Substitutions in a minibinder designed against CreB

The target was the two-component system response regulator CreB, with the sequence: MMNNKKQILCVEDDAAILLPLRYALEKEDWQVFWANTGNQAIDMIGQQAFDFIILDVGLPDLNGFEVCKKIRTFNQTPLLFLTARDDEIDRIIGLEIGADDYCPKPFSAREIVSRIKAIWRRMDLQNQQRNFQQNNLQQNENLSENSENKNLQTWQCHDESLKIHYLNQSLQLTRYEYRLLKLLIEHPEQVFSRQQLMDHVWENPEHSLERTVDTHIKSIRNKLKQISPENDPIETHRGFGYSLKKQ

The starting design was a 70-residue minibinder: SSSLEDEVEDFVREIEKVMGFELTSEEEEEIIEKAEKKVGATSSPDDDDRLDKLLQPAAKLFLEIKKRRQ

Here is the predicted structure of the unmutated complex.
């Protein structure tokens, strides 16, 4: 309600890291808030809205991955991890927990500013697409004479809970797995290249490897197989990409 | 002075404001000189890159002075 400045929460206990970052963020005319523990960050996010969260993995009270998990139970503000090392395991864990990006230390504050802007730009595109799809779905629903029992559908998406039901059973999906599978469900039989999947689903595709898509598809397939071992509803088109099979 | 040196001075004074801890003029000059010395041999493609390389050492030196004076 107060002003139109973007509000950034920085969760970092090391002032030598925070102070240059704060300076660069404030030069963009963004307002910076500082939490030096994970618990303080969770409290602040519960009390006010932020436009971006920068979260150090190495906090004095909680592991930053645990902080992100807790935040994601009630808040979807875009979030970037600061990591102590360029560790492949930390990158994979961060993406599966629902982070939007990561940045290893040492980092350029200018690079962080650029990553924030890129994530906000992609969120604006996704919101425009969601609004367009929601309007189209409501119009199509009105044109559809039959809103029969949705329990007979192979796929049911519950956007508020970030859950997808396959054959009336809930899937335990990460944020990126949910986005990936939902995109395929919304465009049945359409073949998406790995690059197209990255552009639609990842906020910062230039930092993600195309094999990250393959890893997520493999994880989704394993979860689908646990529900129905004889079906493989995702189709791989070698050299072209992925699609959802005809139902 | 150069716009780069002016920017580092502005950064140091912003830290003083944020941290509620004032440096002497001699301490401000020490920070700038030592940060420049630490970065001075490193090639930088432009002034923005060099500024990025100066700010963290400057912040670290500020915090060391603050700790020393308690």

All structures and binding outcomes described here were predicted by computation rather than measured.

The first mutant combined Q56W and L63V, both in binder helix 3, and was expected to reduce affinity greatly relative to the starting design, its parent. Q56 had only grazed target A16, I17 and P20, whereas the larger W56 packed against I17, P20 and F107. V63 still met target A15 and A16. Elsewhere, binder E7 lost a backbone hydrogen bond with target Y23, while binder D52 gained one to the backbone of target A109. These mixed changes did not explain so large a penalty.

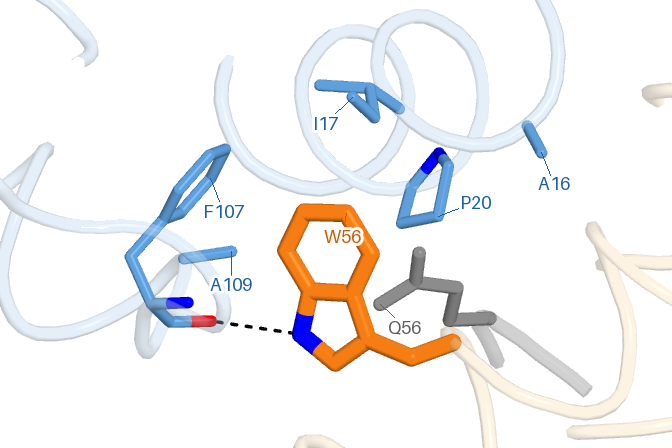
Binder substitution Q56W near target I17, P20 and F107, with the old side chain in gray, the new one in orange and target residues in blue. Each close-up shows one of several predicted models, with close polar atoms joined by dashes; the discussion ignores those that don't recur across predictions.

Pairing L55A with L63W in helix 3 was computed to be strongly unfavorable. In the parent, L55 lay against target P20 and Y23, and L63 against target A15 and A16. The mutant could not be placed reliably on the target. Alanine may have left a gap, or tryptophan may have been too bulky for its site.

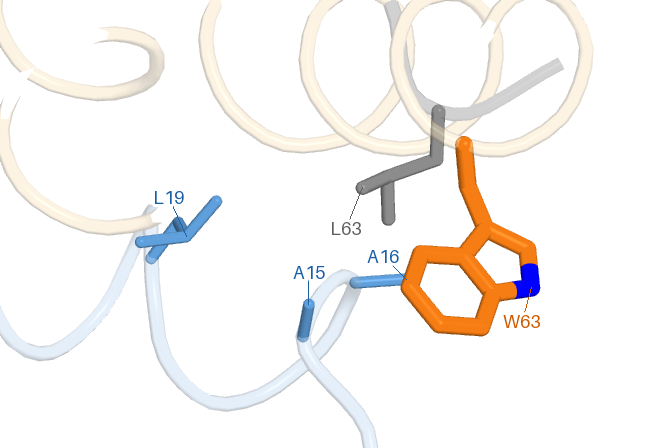
Binder substitution L63W beside target A15, A16 and L19.

For F11M with L63M, a large reduction in affinity was expected. F11, in helix 1, had covered a hydrophobic patch formed by target L19, P20 and Y23. No dependable binding mode emerged, possibly because flexible methionines could not reproduce the fit of the aromatic ring or the branched leucine.

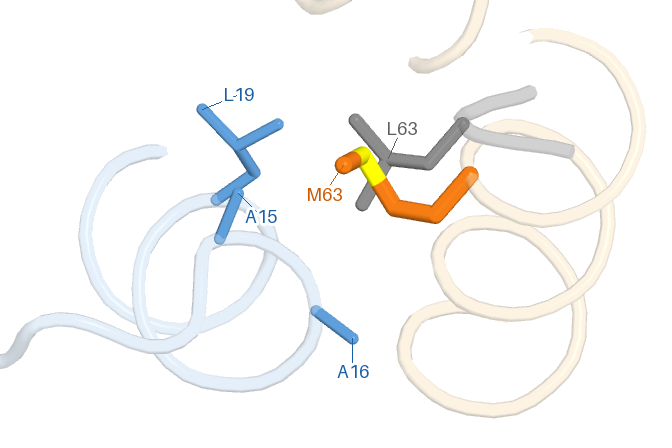
Binder substitution L63M with target A15, A16 and L19.

The helix 1 substitutions E7D and F11N were together computed to be highly unfavorable. E7 had hydrogen-bonded to target Y23 and formed a salt bridge with target K27. The mutant's position was uncertain, but the shorter aspartate might have fallen short of these partners, and asparagine would have put a polar amide over the hydrophobic patch.

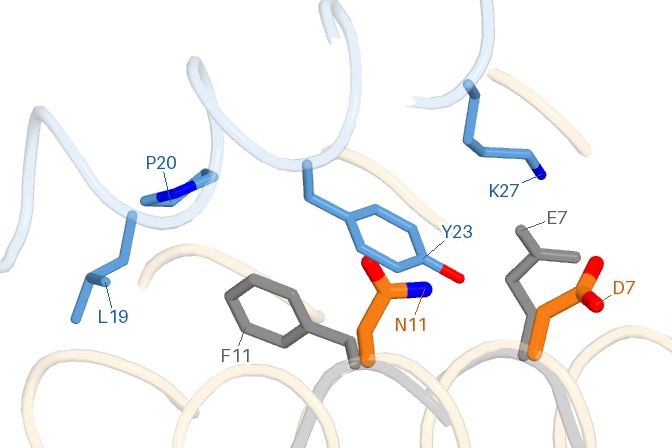
Binder substitutions F11N and E7D, overlaid on the parent's pose, with target L19, P20, Y23 and K27.

Combining F11N with E14D was expected to reduce affinity sharply. Binder E14, also in helix 1, had sat close to the like-charged target E26, and aspartate preserved that negative charge. With no reliable complex to inspect, loss of the F11 ring, shared with the preceding mutant, was a plausible but unproven cause.

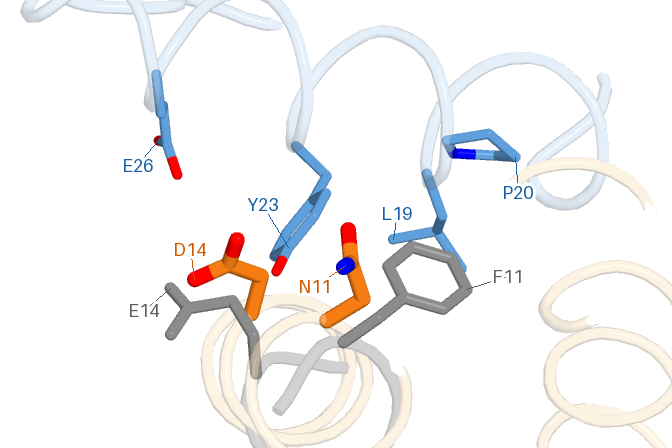
Binder substitutions F11N and E14D, overlaid on the parent's pose, with target L19, P20, Y23 and E26.

A mutant carrying E7Q, D52E and A59L was computed to be very unfavorable. In the parent's helix 3, D52 hydrogen-bonded to target S108, and the small A59 rested on target L19 and P20. The mutant had no well-defined bound orientation. Crowding by leucine or loss of the E7 charge could have contributed, but the substitutions could not be judged separately.

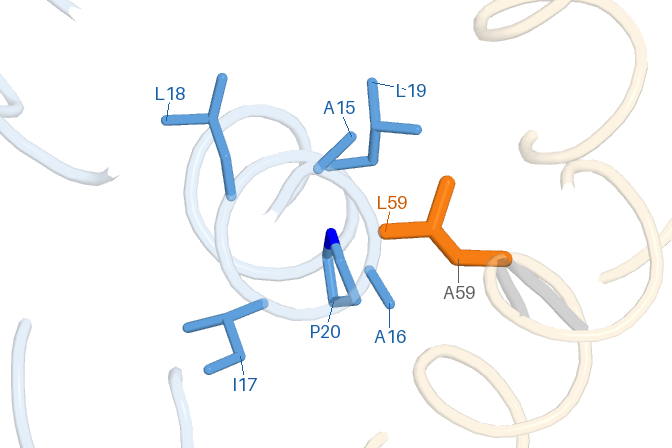
Binder substitution A59L, superimposed on the parent's pose, with target residues A15 through P20.

Together, E14M and D48E were expected to enhance affinity. Where E14 had faced target E26, M14 packed against target L19, R22 and Y23, probably exchanging charge repulsion for nonpolar contact. Binder D10 also settled against target Y23. In helix 3, E48 only brushed target R110, on which D48 had packed, and binder loop residue D46 lost its salt bridge to that arginine. The contacts made position 14 the likelier contributor, although neither substitution was tested alone. This mutant became the parent.

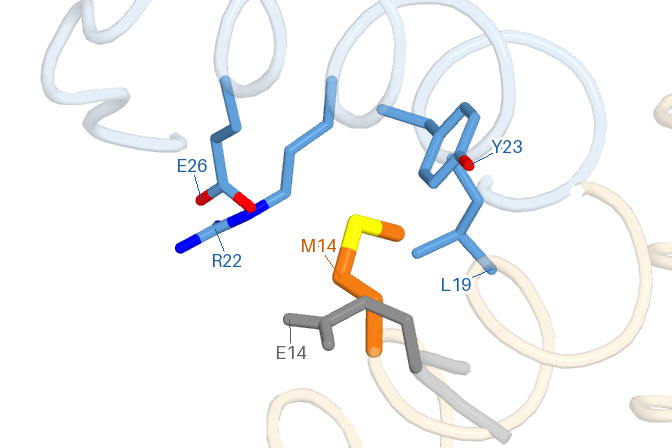
Binder substitution E14M among target L19, R22, Y23 and E26.

On the new parent, F11Y, Q56M and K60F were computed to be strongly unfavorable. F11 had occupied the target L19, P20 and Y23 patch, Q56 had made only glancing contact, and K60 had leaned on target A16. No trustworthy placement was obtained. Burying a tyrosine hydroxyl may have been costly, though the new hydrophobic groups on helix 3 could also have interfered.

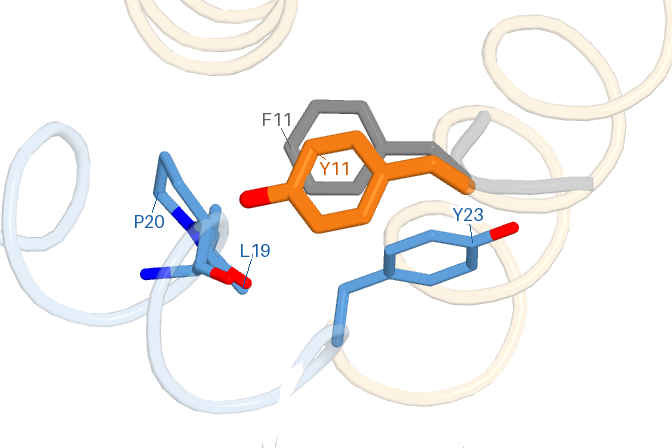
Binder substitution F11Y, superimposed on the parent's pose, with target L19, P20 and Y23.

Reduced affinity was expected from the combination of M14F, V18Y and D52Q. F14 retained target R22 and Y23 but contacted E26 instead of L19. Y18, further along helix 1, traded target W34 for L19 and added a hydrogen bond to R22. Q52 hydrogen-bonded to the backbone of target A109 in place of S108. Binder E7 lost its backbone hydrogen bond with target Y23 and binder D10 its packing there, which may have outweighed the new contacts.

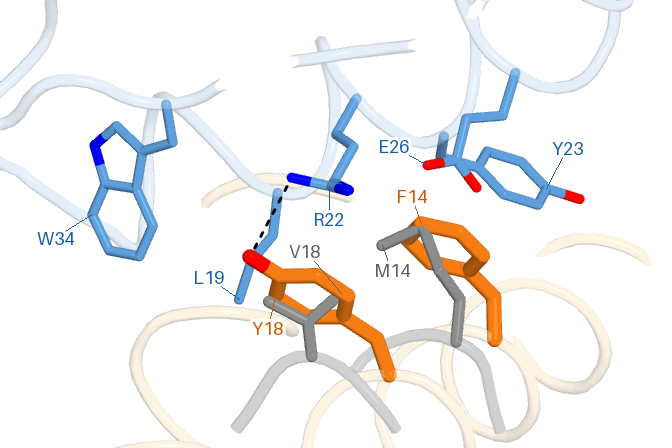
Binder substitutions M14F and V18Y with target L19, R22, Y23, E26 and W34.

D10H with L63K was computed to be highly unfavorable. D10 had touched target Y23, and L63 had covered target A15 and A16. The mutant's binding mode was unresolved. Alanine methyl groups offer nothing to compensate a charge, so lysine was plausibly a poor match at position 63.

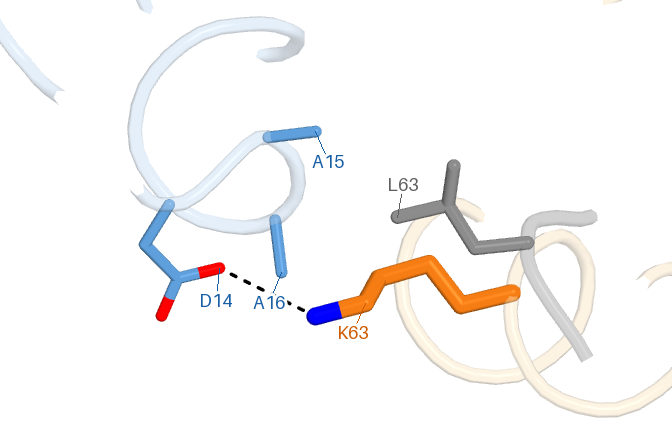
Binder substitution L63K near target D14, A15 and A16.

Introducing E7Q, F11T and D49Q was expected to reduce affinity greatly. In the parent, E7 formed a salt bridge with target K27, as did D49 of helix 3 with target R110. The substitutions removed both negative charges and replaced the F11 ring with a small polar group. Any of these changes might explain why no convincing complex was predicted.

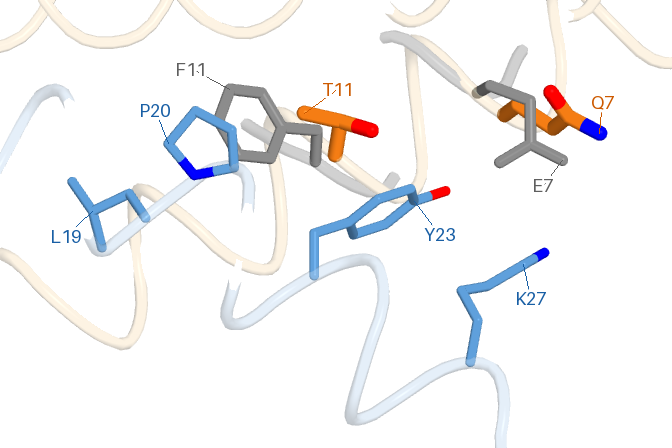
Binder substitutions F11T and E7Q, overlaid on the parent's pose, with target L19, P20, Y23 and K27.

The acid-to-amide substitutions E7Q and D52N were computed to be unfavorable. Q7 kept the backbone hydrogen bond with target Y23 but lost the side-chain hydrogen bond and the salt bridge to target K27. N52 no longer bonded to target S108 and merely skimmed F107 through R110. Binder D46 and E48 engaged target R110, apparently without compensating. Because side-chain size hardly changed, the result suggested that one or both carboxylates mattered.

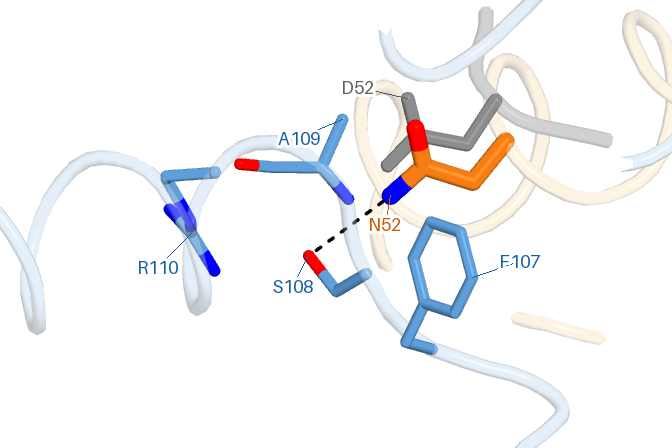
Binder substitution D52N beside target F107, S108, A109 and R110.

With E7K and V18I, affinity was expected to be much reduced. K7 retained only the backbone hydrogen bond with target Y23, and its positive charge may have been repelled by target K27. I18 stayed on target R22 but lost W34. The penalty arose even though binder D10 took up a hydrogen bond to target Y23 and a salt bridge to K27.

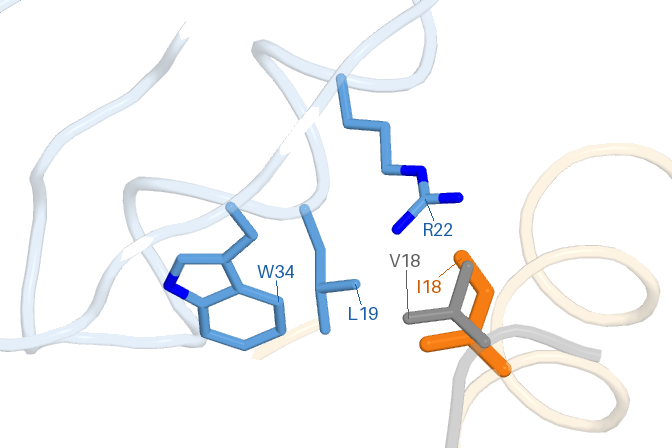
Binder substitution V18I with target L19, R22 and W34.

The combination of D10E, I15A and D52E was computed to be favorable. E10 added a hydrogen bond to target Y23 and a salt bridge to target K27. Binder A15 still touched target L19, and its smaller size may have let helix 1 sit closer, since binder V18 now reached target L19 and binder M19 reached target A15 and L19. E52 kept the hydrogen bond to target S108 and added one to the backbone of R110. Binder L55 and K60 lost contact with target P20 and A16, respectively. Individual contributions were unresolved, and D52E had earlier appeared in a very unfavorable combination. All three substitutions were carried forward.

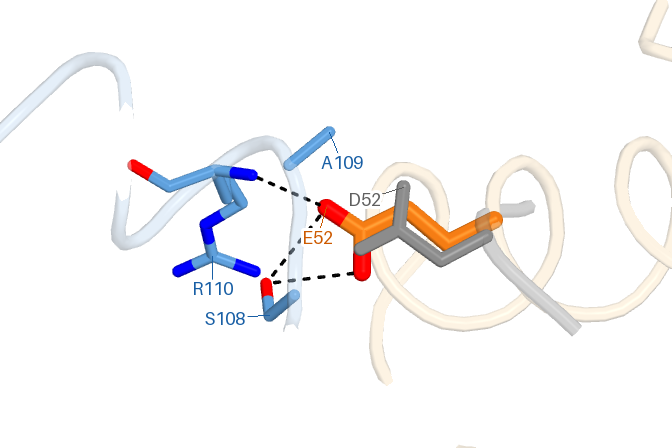
Binder substitution D52E beside target S108, A109 and R110.

Adding E10R and R69K to this parent was expected to enhance affinity. R10 continued to pack on target Y23 but gave up the hydrogen bond to it and the salt bridge to target K27. Position 69, at the end of helix 3, had no persistent target contact with either side chain. The contacts did not account for the improvement. This mutant became the parent.

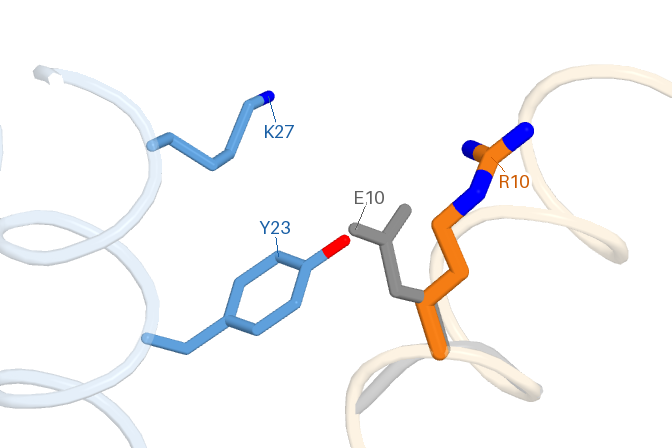
Binder substitution E10R near target Y23 and K27.

E52A together with A59V was computed to be strongly unfavorable. E52 had hydrogen-bonded to target S108 and the R110 backbone while packing on A109 and R110, and alanine maintained none of this. V59 kept target P20 and added A16, while binder F62 replaced L63 against target L19. Loss of the polar anchor was a likely cause, although the larger valine may also have shifted helix 3.

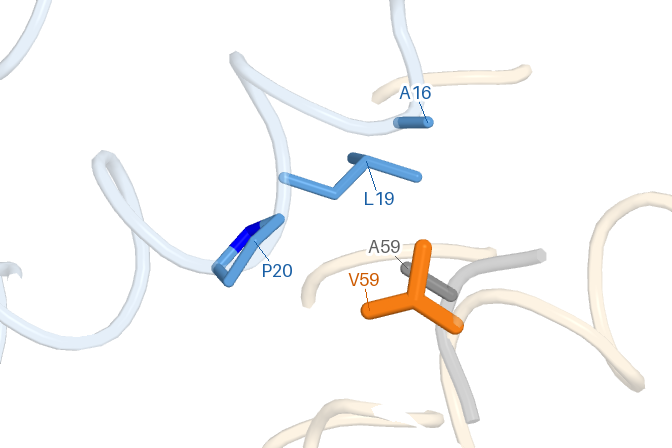
Binder substitution A59V with target A16, L19 and P20.

A mutant bearing S25P and L55H was expected to reduce affinity. Position 25, in helix 2, made no lasting target contact before or after. H55 kept the leucine's contact with target Y23 and added P20. Binder E52 gained polar contacts with target A109 and R110, but binder E7 lost its backbone hydrogen bond with target Y23, and binder D46 its salt bridge with target R110. Histidine may have suited the hydrophobic patch less well, or proline may have disturbed helix 2.

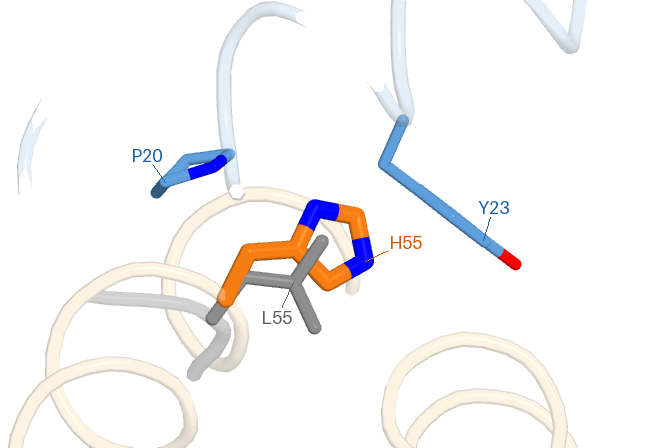
Binder substitution L55H against target P20 and Y23.

The best design overall carried D10R (by way of D10E), E14M, I15A, D48E, D52E and R69K. It was computed to be far more favorable than the starting design, and its interface was predicted with confidence.

Its sequence was: SSSLEDEVERFVRMAEKVMGFELTSEEEEEIIEKAEKKVGATSSPDDEDRLEKLLQPAAKLFLEIKKRKQ

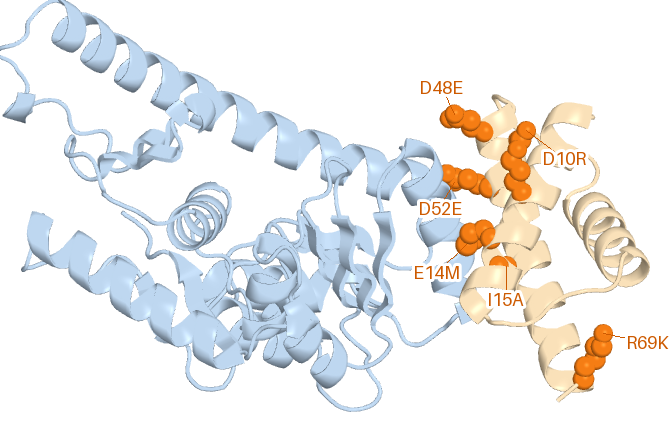
The whole final complex, with the target in pale blue, the binder in pale orange and side chains that differ from the start as orange spheres.

Taken together, the predictions favored a binder that covered the target helix bearing A15, A16, L19, P20 and Y23 with well-fitted nonpolar side chains. Binder helix 1 supplied F11 over target L19, P20 and Y23, methionine instead of an acid at position 14, a small alanine at position 15, and V18 and M19 extending to target W34. Helix 3 supplied L55, the small A59 and L63. Every mutant that altered binder position 11, 18, 55, 59 or 63 was computed to be unfavorable, although each carried more than one substitution.

Around this core, the predictions favored glutamate at binder position 7, facing target Y23 and K27, and glutamate at position 52, hydrogen-bonding to target S108 and the R110 backbone. The acidic binder residues D46 and E48 paired with target R110, whereas position 10 accepted arginine and needed no salt bridge. The predictions disfavored combinations that replaced the F11 ring, removed the negative charge at position 7 or 52, enlarged position 18 or 59, or put polar or charged groups at position 55 or 63.